# Designing a minibinder for a Listeria immunity protein 63 domain-containing protein

The target is an immunity protein 63 domain-containing protein from Listeria.

Target sequence: MDFYKEVEKTFKGYEQKHQLKLTKIDNNEVAFIGENYALGIGWSMDGIDLHYFTLDNLKLCKFSLDNLLNRKLTKIEREGILPSTTIYEKIINELIICERGFNNHFQELLMGETLSDYDNKEFVSNLEKSIIERELLPR

Starting binder: MTKYLELLRKYENEAGITFVPNYVVKEVIKKMIKKAKGLSDEESAKLLKEIAKKVFKKNGVKKDED

Predicted starting complex, target first:
């Protein structure tokens, strides 16, 4: 599975619509990097990991969106999704649901609004720093 | 751990669930690792269904018809 290609396909148009650049972090993680934030999309174990990246005092911060999305999803985002038979089919299905969830419920995040309410900070990897932080820092 | 993930996916399909946050999956797998030691495949499958049902309910995992 080429995860970058699956995200590019499922989130078609996001780069132009939201002024983001889709960037590969590693084989299991990509990011839509904008001027003031980045949307991290990865996969592990049995599904998709979603993160919001922003700078706080010029330091990269990473927040999980998984719980927030789970609370917002409805039947609408899951319509037409067939049961999966492989882990890869499941990841592709969840990626579609995540895109629908963002499109239907998270317009504020896609416009770069801050998630200061969420205390879901996670560890930032060296790759995330070297790629995402560098692009978000002022030149 | 691949065996437990396959069993979990089977339970999700039976229950009509197409999205599970990875933090919820992690909780189910951690419990299986601790409690399924020495169980047969059939016993592990039964235990996984019990654990997944409880953990999914606790974390508000929604069925497709919800």

Every structure and outcome here is a computed prediction, and none is a laboratory measurement.

## Trial 1: R9T and N22K

What happens when R9T in the binder's first helix is paired with N22K in its second? The predicted effect is positive, and both swaps enter the running best.

N22 hydrogen-bonds to the target's S44, G47 and D49. K22 keeps a bond to S44, packs against D46 and forms a salt bridge with D49, a plausible benefit of a positive charge in an acidic patch. R9 rests on the target's T86, I87 and K90, whereas the shorter T9 only grazes that region. Since the swaps come together, neither can claim the gain alone.

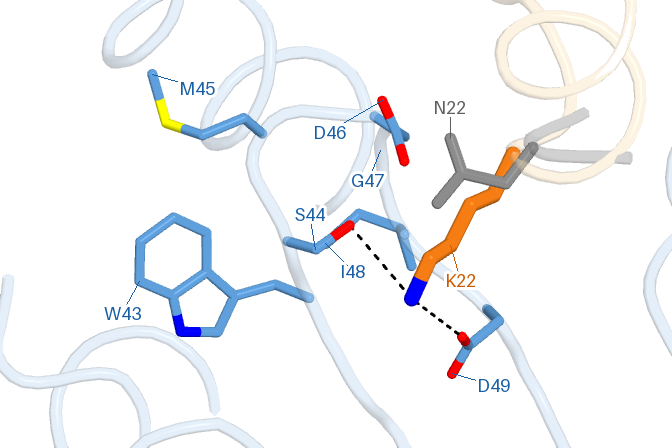
N22K beside target residues W43 to D49, with the old side chain gray, the new one orange and the target's residues blue. Each close-up shows one of several predicted models, with close polar atoms joined by dashes; the text follows the consensus of the predictions, so the two can differ.

## Trial 2: V61P

How does the binder's tail loop respond to V61P? The predicted effect is negative, so valine stays.

V61 just brushes the target's N70, and P61 has no lasting contact. Elsewhere, binder F19 leaves target C98, and binder V20 loses its backbone hydrogen bond to E94. Proline restricts the backbone, which may shift how neighboring segments sit.

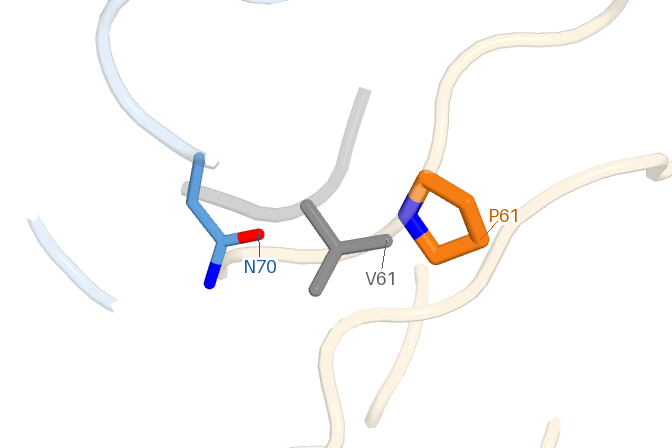
V61P with the target's N70.

## Trial 3: N13T and K62T

What about two threonines, N13T in the first helix and K62T in the tail? The predicted effect is strongly negative, and both are dropped.

Like N13, T13 packs on the target's P83 and hydrogen-bonds to the backbone of S84. K62, however, bonds to the backbone of target R71 and L73, while T62 merely skims R78. Binder N59 and K63 also lose backbone bonds to the target. Losing lysine's reach is the likelier cause, though the pairing leaves this unproven.

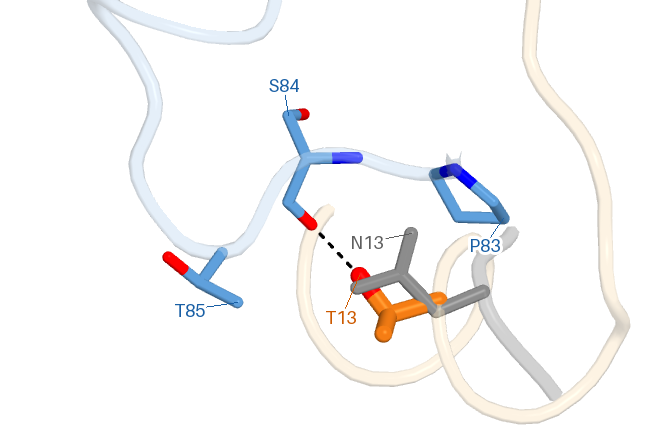
N13T with the target's P83, S84 and T85.

## Trial 4: E12I

Can the first helix trade a charge for a hydrophobic group through E12I? The predicted effect is strongly negative, and E12 stays.

E12 forms a salt bridge with the target's K90, despite lying near the like-charged E94. With isoleucine, the binder has no reliable placement on the target. The salt bridge probably matters more than the nearby repulsion.

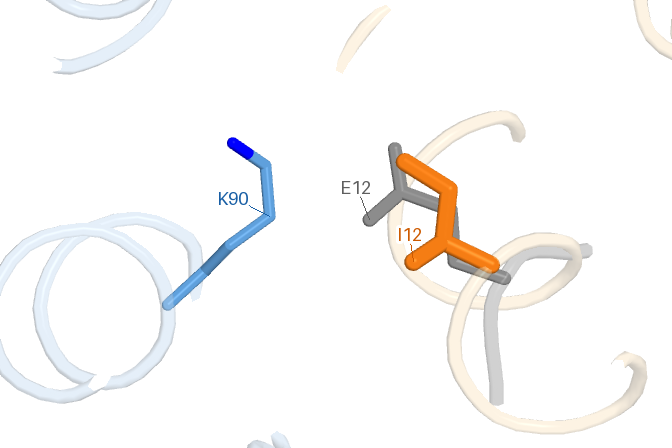
E12I with the target's K90.

## Trial 5: E12P

Does E12P fare differently at the same spot? Its predicted effect is also strongly negative, and the running best is unchanged.

Again the binder's position becomes uncertain. Proline can disrupt a helix, but what it shares with isoleucine is an inability to pair with target K90, which points to the missing charge.

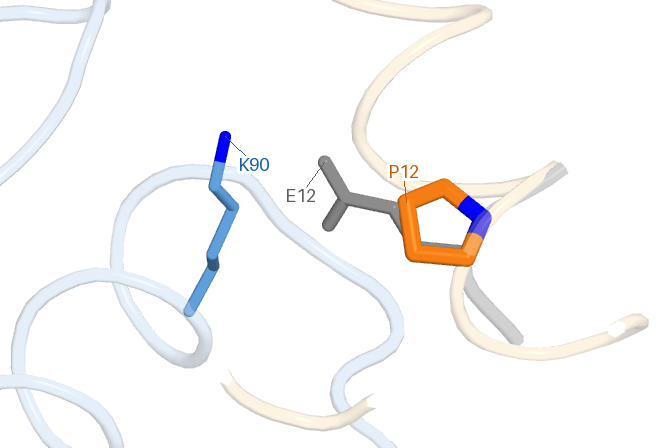
E12P with the target's K90.

## Trial 6: K22Y

What does an aromatic ring do in the second helix, with K22Y? The predicted effect is strongly negative, so lysine remains.

K22 hydrogen-bonds to the target's S44 and pairs with D49, while the tyrosine variant yields no trustworthy complex. Tyrosine can donate a hydrogen bond, but it is bulky and uncharged, and likely fits this acidic patch poorly.

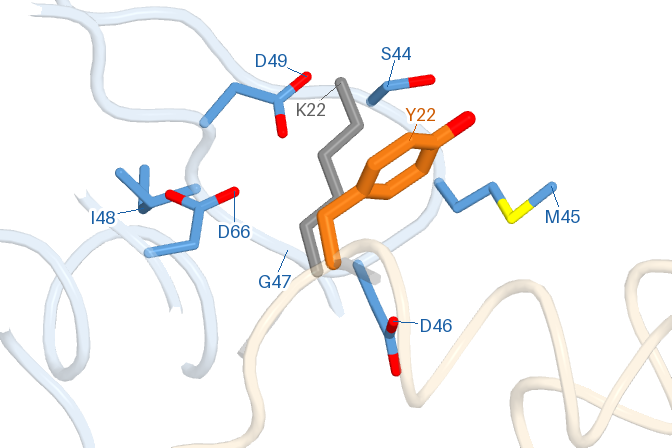
K22Y with target residues S44 to D49 and D66.

## Trial 7: V61L

How much can the conservative tail swap V61L matter? The predicted effect is strongly negative, and it is discarded.

V61 makes only glancing contact with target N70, yet with leucine the binder cannot be placed with confidence. The contacts do not explain this. Since proline also does worse, valine may help shape the binder's loop.

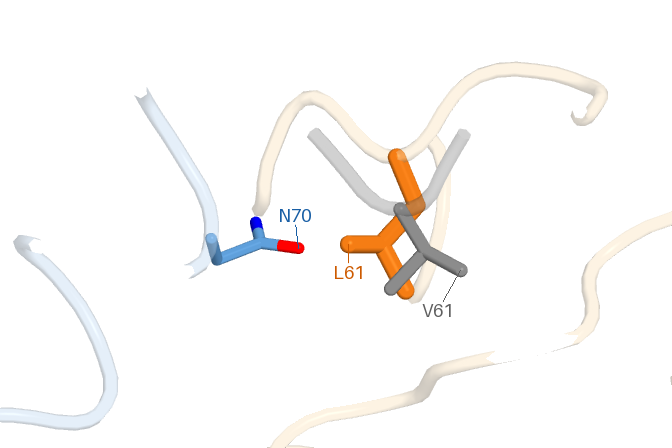
V61L with the target's N70.

## Trial 8: V25F

What follows from enlarging a second-helix side chain with V25F? The predicted effect is strongly negative, so V25 is kept.

Valine packs on the target's D46. Phenylalanine does too and also reaches K90, but binder L5 loses touch with target M45. The ring may wedge the first helix away, so an added contact need not be a gain.

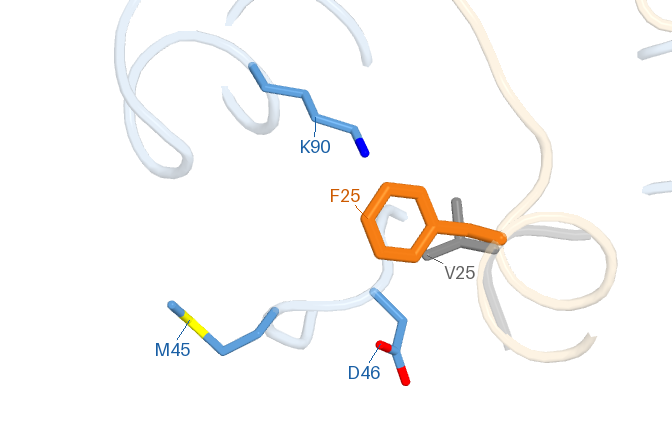
V25F with the target's M45, D46 and K90.

## Trial 9: L5E

How does an acid fare early in the first helix, with L5E? The predicted effect is positive, and E5 joins the running best.

Both leucine and glutamate pack on the target's M45, and binder T2 now does as well. E5 also sits near the like-charged D46, normally a drawback. The new T2 contact may help, as may glutamate's general suitability near the start of a helix, but the contacts give no clear explanation.

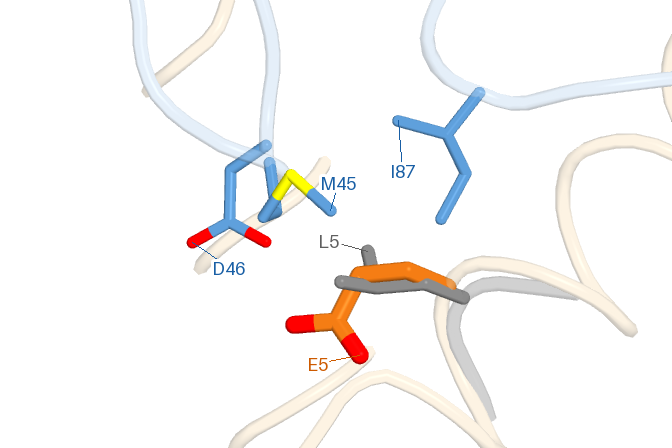
L5E with the target's M45, D46 and I87.

## Trial 10: D66K

What if D66K reverses the side-chain charge of the binder's last residue? The predicted effect is negative, and the aspartate stays.

Binder D66 lightly touches the target's K75 and R78, whereas K66 holds no steady contact. Both target residues are positive, so even a loose attraction may be worth keeping.

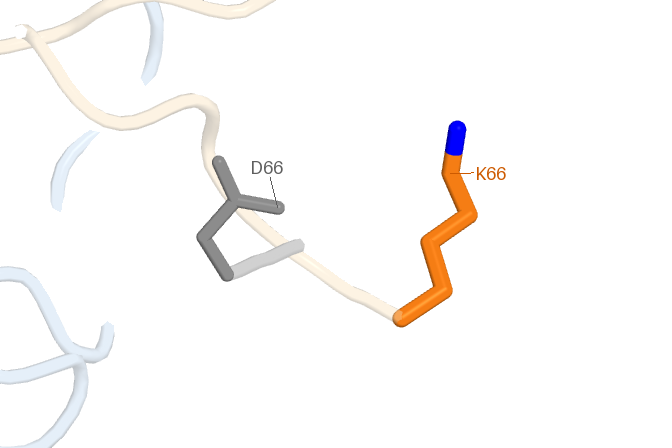
D66K, with the old binder laid onto the new pose and no target residue close enough to be drawn.

## Trial 11: E6R and V25A

How do E6R in the first helix and V25A in the second work together? Their predicted effect is negative, and neither is carried forward.

E6 packs on the target's I87, a contact R6 does not sustain. A25 still meets target D46, as valine does, but offers less surface. Either change could account for the decline.

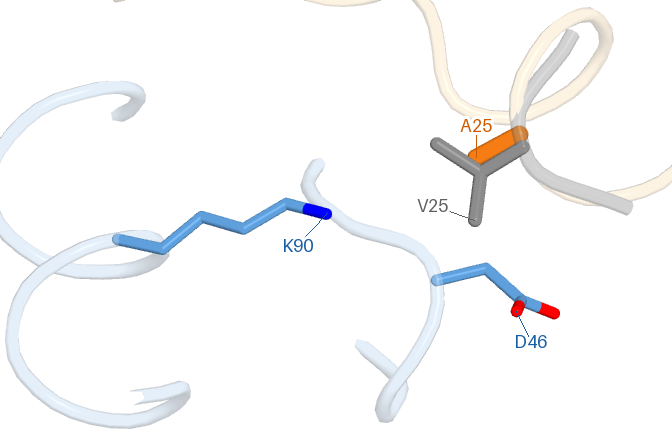
V25A with the target's D46 and K90.

## Trial 12: T9R

What happens when T9R returns the original arginine to the first helix? The predicted effect is positive, and R9 becomes part of the running best.

T9 packs only on the target's T86. R9 lies along S84 to I87 and K90, and hydrogen-bonds to the backbone of S84 and T85. Its length and hydrogen-bond donors seem well matched to this loop. In hindsight, N22K probably drives the gain in trial 1, although it is never tested alone.

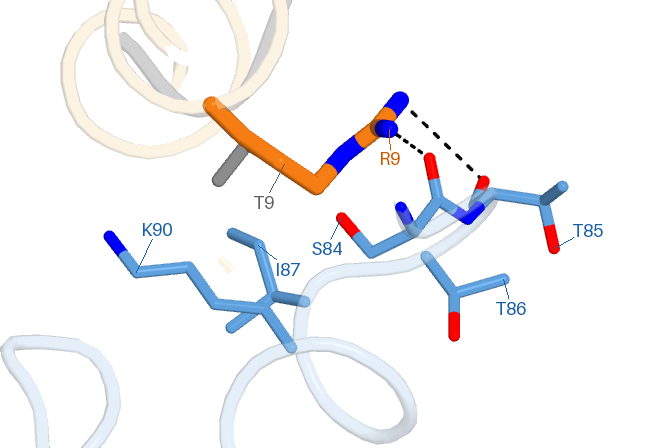
T9R with the target's S84, T85, T86, I87 and K90.

## Trial 13: G16Y and Y23K

What comes of G16Y in the loop after the first helix, together with Y23K in the second helix? The predicted effect is strongly negative, and both are set aside.

G16 has no stable target contact, while Y23 packs on the target's D66 and N67. The variant has no dependable binding pose. Losing glycine's flexibility or tyrosine's flat surface could be responsible.

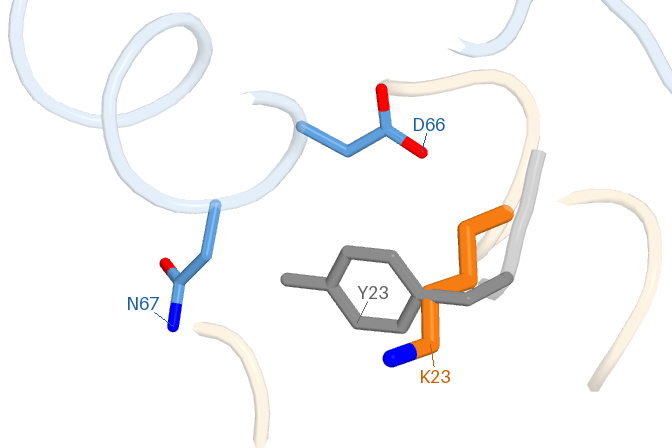
Y23K with the target's D66 and N67, the variant laid onto the earlier design's pose.

## Trial 14: Y23R and D64W

And Y23R, combined with D64W in the tail? The predicted effect is strongly negative, leaving the running best as it is.

R23 gives up tyrosine's packing and only grazes the target's N67 and N120. W64 settles on target L82 and P83 rather than R78, where the aspartate rests. Binder T18 and F19 gain contacts, but R9 loses its bonds to the backbone of S84 and T85. Both positive replacements for Y23 appear in poorer designs, though always with a second swap.

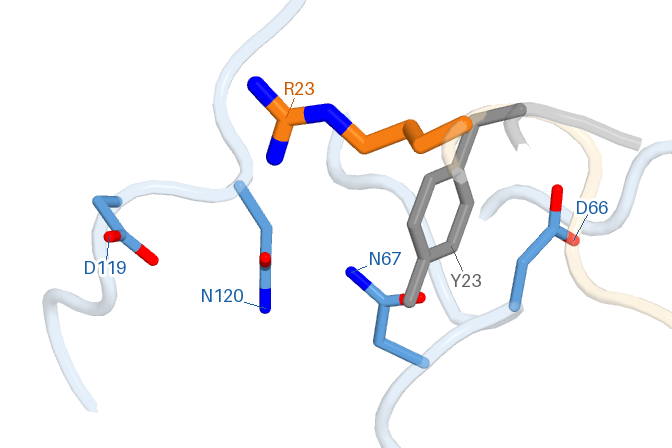
Y23R with the target's D66, N67, D119 and N120.

## Trial 15: E5V and F19L

How does the binder take E5V in the first helix plus F19L in the following loop? The predicted effect is strongly negative, and neither swap is kept.

E5 rests on the target's M45, and F19 nestles among L73, E94, I97 and C98. After the swaps, no convincing pose emerges. Leucine may underfill this largely hydrophobic site, but E5V could also contribute.

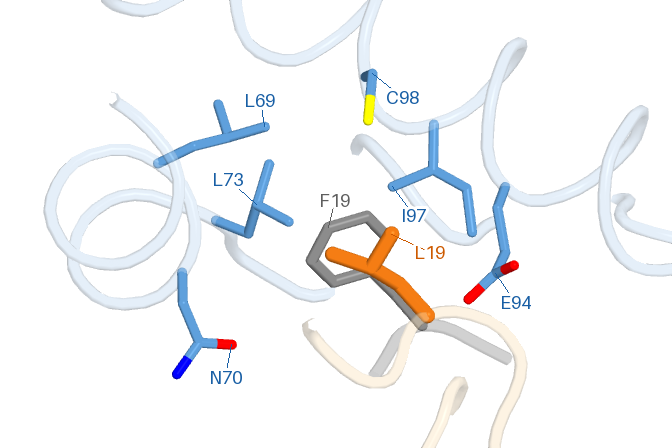
F19L with the target's L69, N70, L73, E94, I97 and C98.

## Trial 16: R9P

What does R9P do in the middle of the first helix? The predicted effect is strongly negative, so arginine stays.

P9 only skims the target's I87 and K90, losing arginine's packing along the loop and its bonds to S84 and T85. Like threonine, proline lacks the reach, and it may also distort the helix.

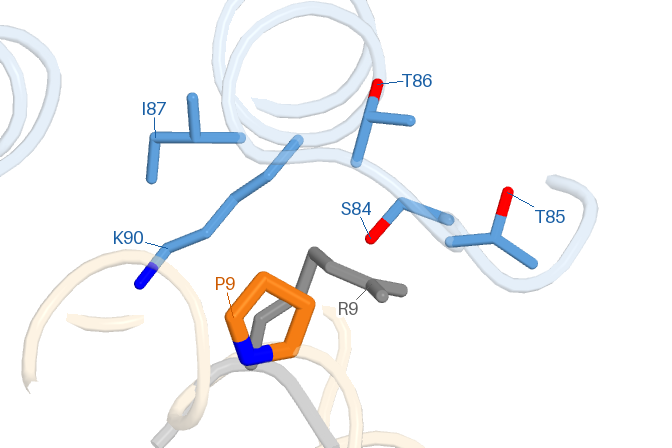
R9P with the target's S84, T85, T86, I87 and K90.

## What this target wants from a binder

The best design comes from trial 12 and differs from the start only by L5E and N22K. It is predicted to be far better than the starting binder, with a confidently modelled interface.

Final binder: MTKYEELLRKYENEAGITFVPKYVVKEVIKKMIKKAKGLSDEESAKLLKEIAKKVFKKNGVKKDED

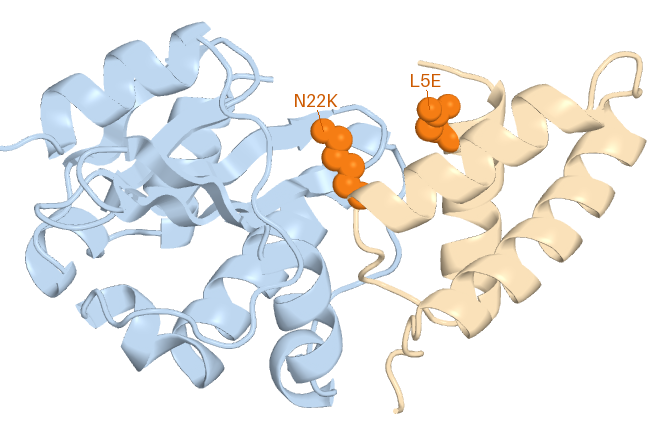
The whole final complex, with the target pale blue, the binder pale orange and the side chains that differ from the start as orange spheres.

The predictions favor charged side chains at key binder positions: lysine at 22 for the target's S44 and D49, glutamate at 12 for K90, and arginine at 9 for the backbone of S84 and T85. They also prefer glutamate to leucine at binder position 5, and valine to phenylalanine at 25.

With less certainty, because the evidence comes from paired swaps, they favor aromatic F19 against the target's L73, I97 and C98, and Y23 against its D66 and N67. The same caution applies to binder K62, which reaches the backbone of target R71 and L73. Elsewhere in the binder's tail, they favor keeping V61 and an acidic end near the target's K75 and R78.

The predictions disfavor proline at binder positions 9, 12 and 61, bulky rings at 22 and 25, and the loss of either salt bridge.